Designing a nanobody against a DUF4318 domain-containing protein

The site on this DUF4318 domain-containing protein from Bacillota poses a mixed chemical problem. A helix, a strand and the adjoining loops present acidic side chains, hydrophobic surface and backbone polar groups close together. A binder has to cover the nonpolar parts while compensating any polar group that it takes out of water.

Target sequence: MFKKSIWIPYEDSTVYPTVAKAQQAIIKYCEDNGFLYEFTADDEVVIDGIKHEIYRGYDSGSRGNYGIKCREK

Starting nanobody (VHH) sequence: EVQLVESGGGLVQPGGSLRLSCAASGFDFKYHDMSWVRQAPGKGLEWVATITFVEGETYYVDSVKGRFTISRDNAKKSLYLQMNSLRAEDTAVYYCARLQGSSGRKYSLANILHRGQGTLVTVSS

Modelled complex:
């Protein structure tokens, strides 16, 4: 079974996401979808009890835009 | 083990000031939204103020705006409430609360994960 990844909506996709911007985007995503969340490090968040690694940076699949992704650990 | 230990309560005259402190341990304080809540004698629990962990945004119940200031020191794992211009109706046991991240995180009593033992504030002539 493959680990899931979630691409987090990120409105300023041409601007490199800081730690705070990524956390704010993840919070909005969780609130919009009714998920519980708990951050455990700058690059780690528990979403509905499942630990995720936070990637923030260049998304080659978006042809030069930045993105935020939570990958199940 | 999570612990929240409040201090700084006491007896003060109307118009006076107090500063409450809360020492936190047993969790990674800097990643949690934190609140002060209070319970007046014979009444239910009332939300007072919240400070977020991202960027330190603050929110207050209307009755304390302009008089109370919530703050945090992540290095000391401490939460504070500066209370100025105290009134008799501020008399209550004040509790420090650790919040669960959710849609109601800013001012919801339902999102309290942990609460301390409380510190009594009495405002009386």
């Amino acid at each position: 079974m493959f680990k899931k990844s979630i691409w987090i909506p990120y409105e300023d996709s041409t601007v490199y996401p800081t730690v705070a911007k990524a956390q704010q985007a993840i919070i909005k995503y969780c609130e919009d979808n009714g998920f519980l969340y708990e951050f455990t490090a700058d690059d780690e968040v528990v979403i509905d009890g499942i630990k995720h690694e936070i990637y923030r940076g260049y998304d080659s699949g978006s042809r030069g835009n930045y993105g935020i992704k939570c990958r199940e650990k | 083990e999570v612990q929240l230990v409040e201090s700084g309560g006491g007896l003060v005259q109307p118009g006076g000031s107090l500063r409450l402190s809360c020492a936190a341990s047993g969790f990674d304080f800097k990643y949690h939204d934190m609140s002060w809540v209070r319970q007046a004698p014979g009444k239910g629990l009332e939300w007072v103020a919240t400070i977020t962990f991202v960027e330190g945004e603050t929110y207050y119940v209307d009755s304390v705006k302009g008089r109370f200031t919530i703050s945090r020191d992540n290095a000391k794992k401490s939460l504070y409430l500066q209370m100025n211009s105290l009134r008799a109706e501020d008399t209550a046991v004040y509790y420090c609360a650790r919040l669960q991240g959710s849609s109601g995180r800013k001012y919801s009593l339902a999102n309290i994960l942990h609460r301390g033992q409380g510190t009594l504030v009495t405002v009386s002539s």

All structures and binding outcomes here come from computed models, and none is measured. Numbering is sequential along each chain rather than by an antibody scheme. Each variant is built from the parent sequence, the best design up to that point, and its edits are carried forward only where stated.

1. The H32F/R105E variant is predicted to be a far weaker binder than the parent sequence. In the parent, binder His32 in CDR1 lies against target Glu38 and hydrogen-bonds to it, while binder Arg105 in CDR3 forms a salt bridge with target Glu31. Phenylalanine cannot make that hydrogen bond, and glutamate would face a like charge. Either could matter, but the variant has no reliable pose to inspect.

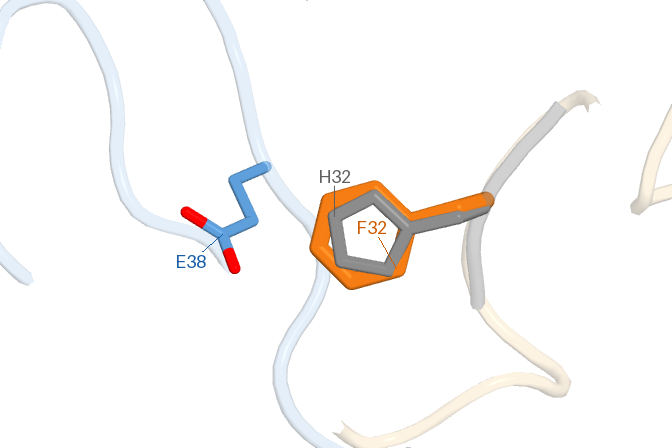
H32F overlaid on the parent pose near target Glu38, with the old side chain gray, the new one orange and target residues blue. Only one of the repeated predictions is pictured each time, with dashes for its possible hydrogen bonds; some don't hold up in repeat predictions, and the text doesn't count them.

2. For the binder carrying S102G, predicted association is favored over the parent sequence. Binder Ser102 only grazes target Glu31, Phe35, Leu36 and Tyr37, and glycine still grazes the last three. These contacts do not explain the gain, though glycine may let CDR3 bend more easily beside the strand. S102G is carried forward.

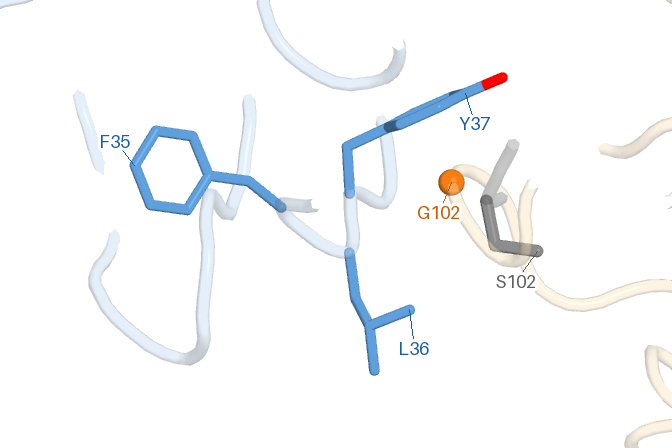
S102G beside target Phe35, Leu36 and Tyr37.

3. In the G56N/S103P variant, the modelled interaction is strengthened. Binder position 56 has no stable target contact before or after. Binder Ser103 merely brushes target Leu36, whereas proline rests against target Gly34. A glycine leaves its backbone accessible to the ring, and proline may also stiffen CDR3, but neither edit is tested alone. Both are kept.

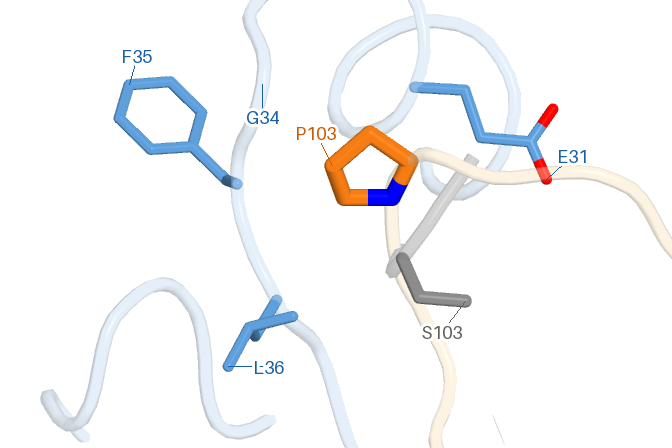
S103P with target Glu31, Gly34, Phe35 and Leu36.

4. H32T/E57P/N111R seems binding-neutral in the prediction. Binder Thr32 gives up histidine's contacts with target Glu38, Pro57 loses a faint contact with target Gln24, and Arg111 just reaches target Tyr37. Elsewhere, binder Glu55 gains packing against target Ala20, while binder Phe53 loses it against target Ile27. Gains and losses may cancel, and the parent stays.

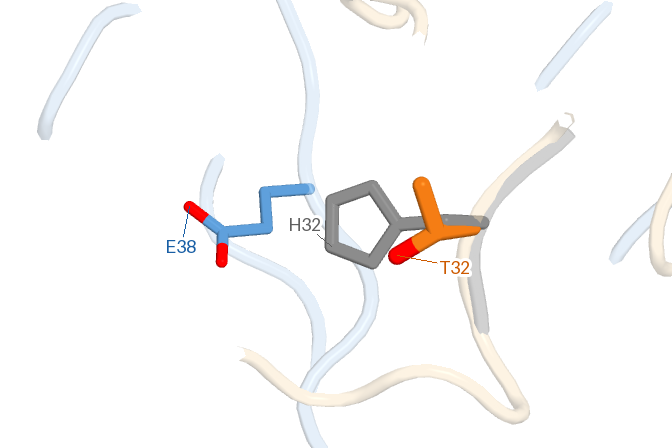
H32T near target Glu38.

5. The R105G/S108G/N111R variant looks like a better binder in the model. Binder Arg105 has already lost its salt bridge in this parent, and positions 105 and 108 make no lasting target contact before or after. Binder Arg111 again only skims target Tyr37. The contacts leave the gain unexplained, although the glycines might ease the loop's conformation. All three edits join the parent sequence.

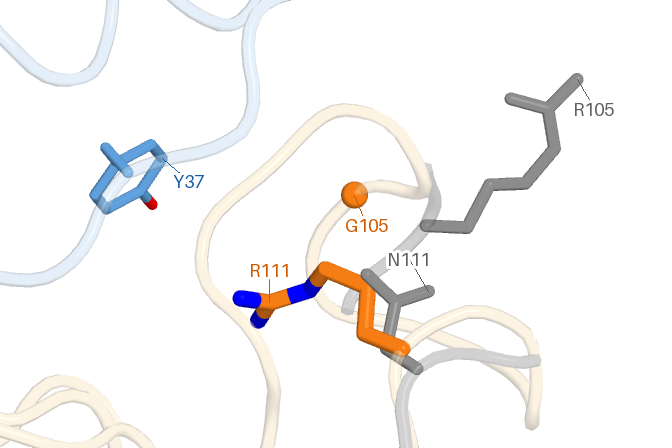
R105G and N111R with target Tyr37.

6. When G101L/P103N is introduced, predicted binding declines sharply. Binder Gly101 makes a backbone-to-backbone hydrogen bond with target Tyr37, and binder Pro103 sits against target Gly34. The variant cannot be placed with confidence. Leucine may crowd the close approach of the two backbones, while asparagine gives up the proline ring.

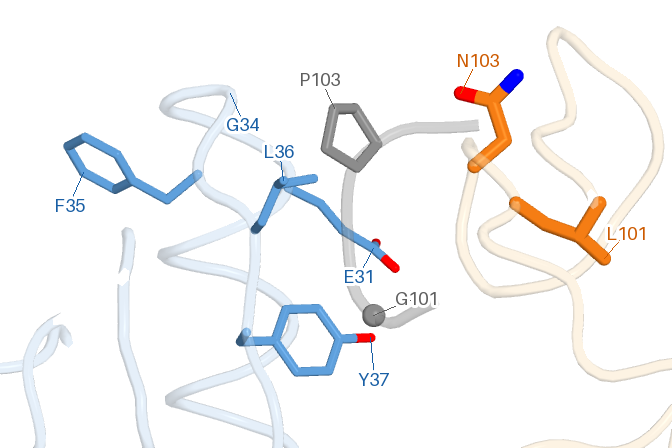
G101L and P103N overlaid on the parent pose near target Gly34, Leu36 and Tyr37.

7. The D28L/G101I variant is expected to be a much weaker binder, and its binding mode is unresolved. Binder Asp28 has only a glancing contact with target Thr40. Branched isoleucine plausibly obstructs the backbone bond from binder position 101 to target Tyr37, though D28L may contribute.

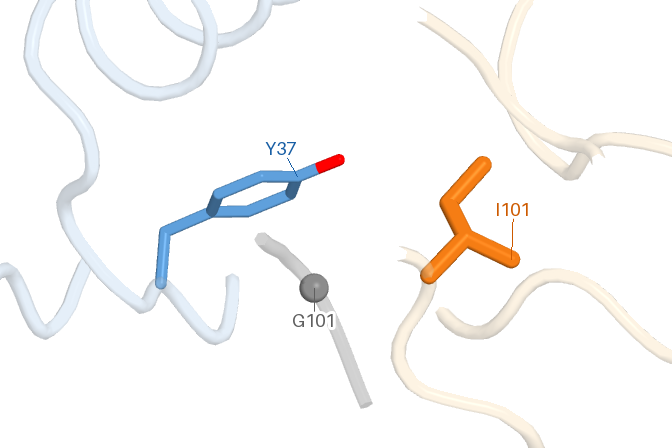
G101I overlaid on the parent pose beside target Tyr37.

8. For the binder carrying F53S/R98H/Q100Y, computed association is strongly disfavored. In the parent, binder Phe53 in CDR2 nestles against target Gln23, Ile27 and Phe39. Binder Arg98 pairs with target Glu38, and binder Gln100 hydrogen-bonds to the backbone of target Tyr37. No dependable pose emerges. Serine's small size, histidine's shorter and mostly neutral side chain, and tyrosine's bulk could each be responsible.

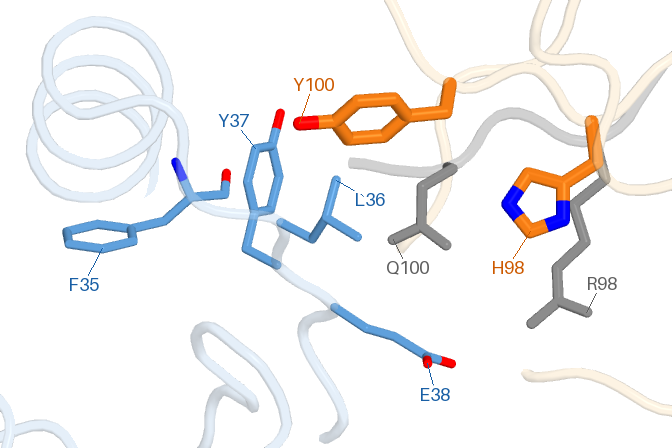
R98H and Q100Y overlaid on the parent pose near target Leu36, Tyr37 and Glu38.

9. In the F53K/G101R/G102A variant, the predicted interaction is greatly weakened, leaving no trustworthy pose. Lysine would bring charge to target Ile27 and Phe39, where binder Phe53 offers a nonpolar ring. The other edits add side chains where CDR3 runs close to target Tyr37, so crowding is also possible.

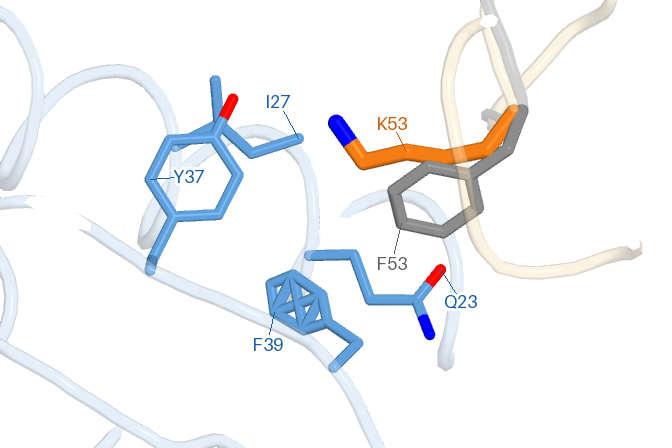
F53K overlaid on the parent pose among target Gln23, Ile27, Tyr37 and Phe39.

10. Y31T alone seems to hurt predicted binding badly. Binder Tyr31 lies across target Phe39, Thr40 and Ala41, and hydrogen-bonds to both the backbone and side chain of target Asp42. The variant's placement is uncertain, but threonine is probably too short to cover that surface or deliver its hydroxyl to the same spot.

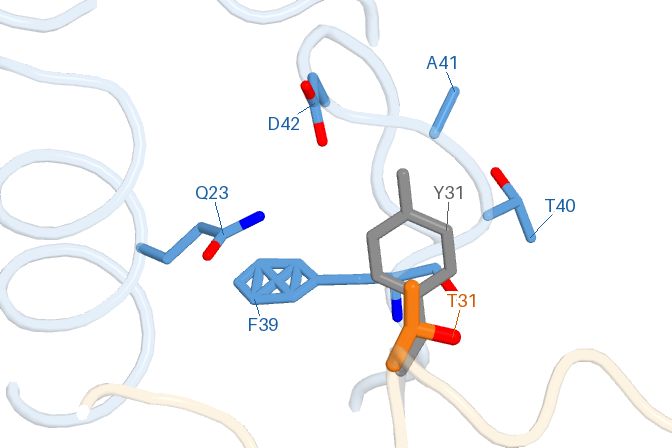
Y31T overlaid on the parent pose near target Phe39, Thr40, Ala41 and Asp42.

11. The G101N variant looks like a far worse binder in the model. Binder Asn101 keeps the backbone bond to target Tyr37 and even packs against that residue, while binder Glu55 and Gln100 gain packing against target Ala20 and Leu36, respectively. However, binder Gln100 loses its hydrogen bond to target Tyr37, His32 its packing against target Glu38, and Phe53 its packing against target Gln23. Making room for a side chain here appears to disturb the wider interface.

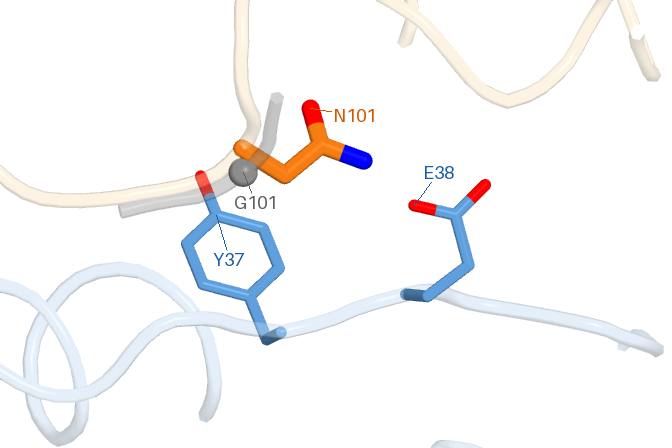
G101N beside target Tyr37 and Glu38.

12. When G101D/G102N/K106E is introduced, computed binding falls steeply, with no convincing pose. In this parent, it is binder Lys106 that forms the salt bridge with target Glu31. The edits reverse that charge, add another carboxylate near an acidic site and replace two glycines, so both repulsion and crowding are plausible.

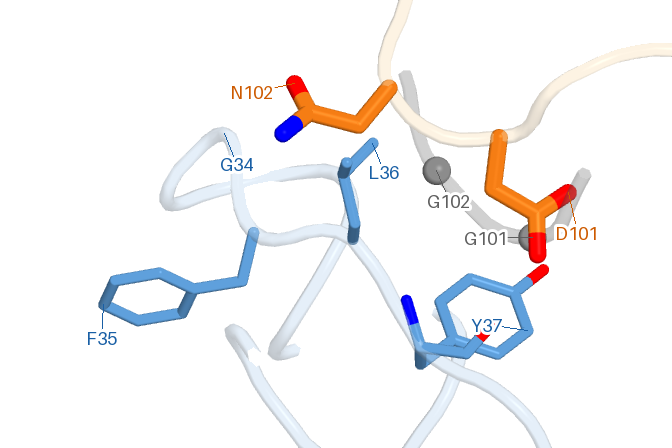
G101D and G102N overlaid on the parent pose near target Gly34, Phe35, Leu36 and Tyr37.

13. The Y31I/G102L/P103N variant is predicted to be the weaker binder by a wide margin. Its contacts cannot be assigned reliably. Isoleucine lacks the hydroxyl that binder Tyr31 can offer target Asp42, leucine adds bulk near target Tyr37, and asparagine replaces the ring lying on target Gly34. Their shares of the loss cannot be separated.

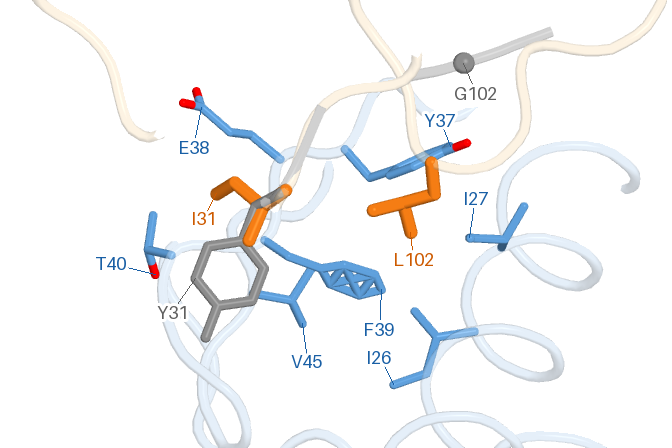
Y31I and G102L overlaid on the parent pose near target Ile27, Tyr37, Phe39 and Thr40.

14. For the binder carrying F53P, modelled association is heavily disfavored, and no clear pose is found. This single edit isolates binder Phe53. Proline probably cannot span target Gln23 and Ile27 on the helix and Phe39 on the strand, and it may also distort CDR2.

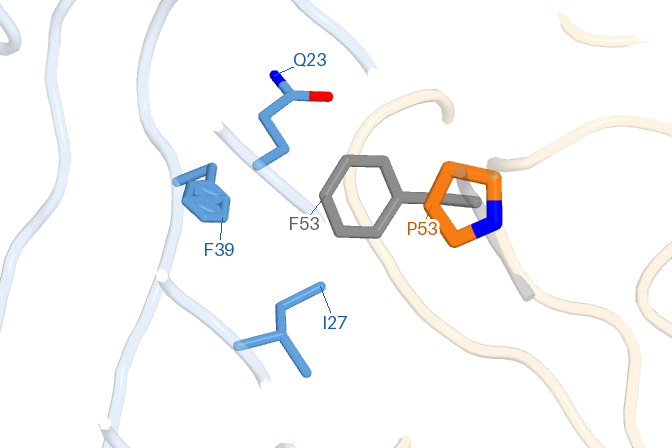
F53P overlaid on the parent pose against target Gln23, Ile27 and Phe39.

15. In the F53P/G105R/R111N variant, the predicted interaction is severely weakened, again without a credible pose. Binder positions 105 and 111, which have little or no target contact in the parent, return to their starting residues. That does not rescue F53P, which could account for the loss alone.

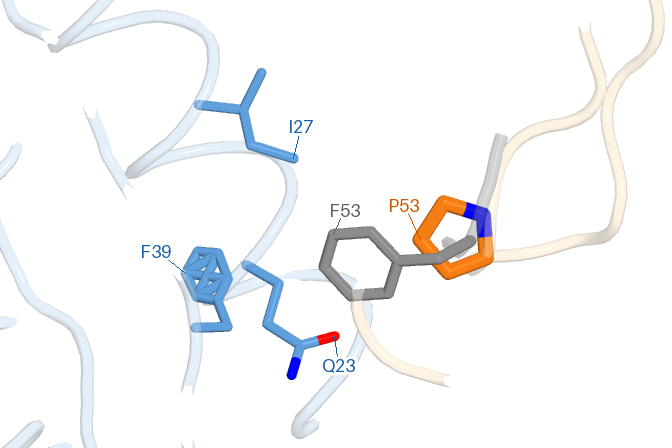
The F53P edit of this variant overlaid on the parent pose, with target Gln23, Ile27 and Phe39.

16. F53E/G102V seems very damaging to predicted binding, and the complex is poorly defined. Glutamate at binder position 53 would place a carboxylate against nonpolar target Ile27 and Phe39, a costly place to shed water. Valine may also restrict the loop where binder Gly102 skirts target Phe35 through Tyr37.

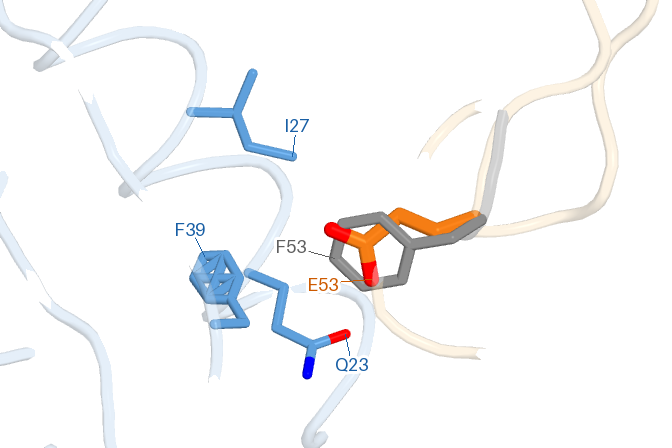
F53E overlaid on the parent pose near target Gln23, Ile27 and Phe39.

17. The Y31L/V54F variant looks like a much worse binder in the prediction, with no secure pose. Leucine cannot reproduce the hydrogen bonds from binder Tyr31 to target Asp42. Binder Val54 fits against target Ala20, Gln23 and Gln24, where phenylalanine may be too large, although V54F is not tested alone.

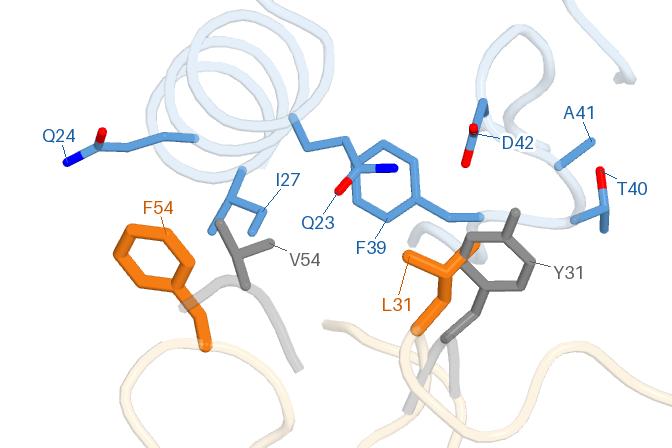
Y31L and V54F with target Gln23, Gln24, Phe39 and Asp42.

The best design overall is variant 5, which carries G56N/S102G/S103P/R105G/S108G/N111R and is predicted to bind far better than the starting nanobody, with a confidently modelled interface.

Final sequence: EVQLVESGGGLVQPGGSLRLSCAASGFDFKYHDMSWVRQAPGKGLEWVATITFVENETYYVDSVKGRFTISRDNAKKSLYLQMNSLRAEDTAVYYCARLQGGPGGKYGLARILHRGQGTLVTVSS

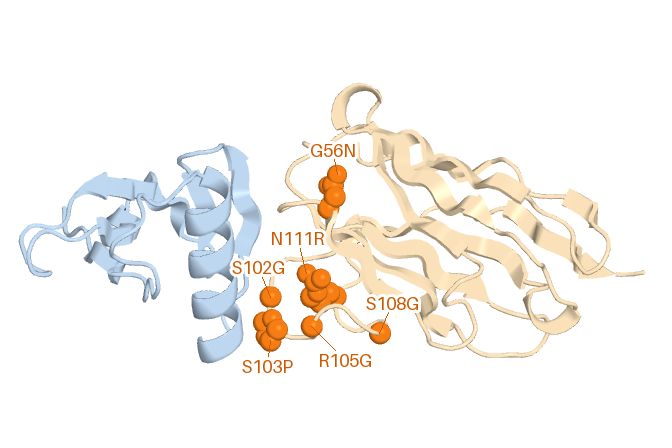
The whole final complex, with the target pale blue, the binder pale orange and side chains that differ from the start as orange spheres.

The predictions favor a binder with two aromatic anchors and a loop that closely follows the target strand. Binder Tyr31 supplies a ring for target Phe39 through Ala41 and hydrogen bonds for target Asp42. Binder Phe53 bridges helix and strand, with compact Val54 beside it on the helix. In CDR3, Gln100 and Gly101 bond to the backbone of target Tyr37, followed by glycine at 102 and a proline at 103 that covers target Gly34.

Around this core, the favored design pairs binder Arg98 and Lys106 with target Glu38 and Glu31. Binder His32 also engages target Glu38, but appears replaceable in at least one combination. The predictions argue most directly against removing either aromatic anchor or adding a side chain at binder position 101. Less directly, through combined edits, they argue against bulk at binder position 102 and acidic residues facing target Glu31.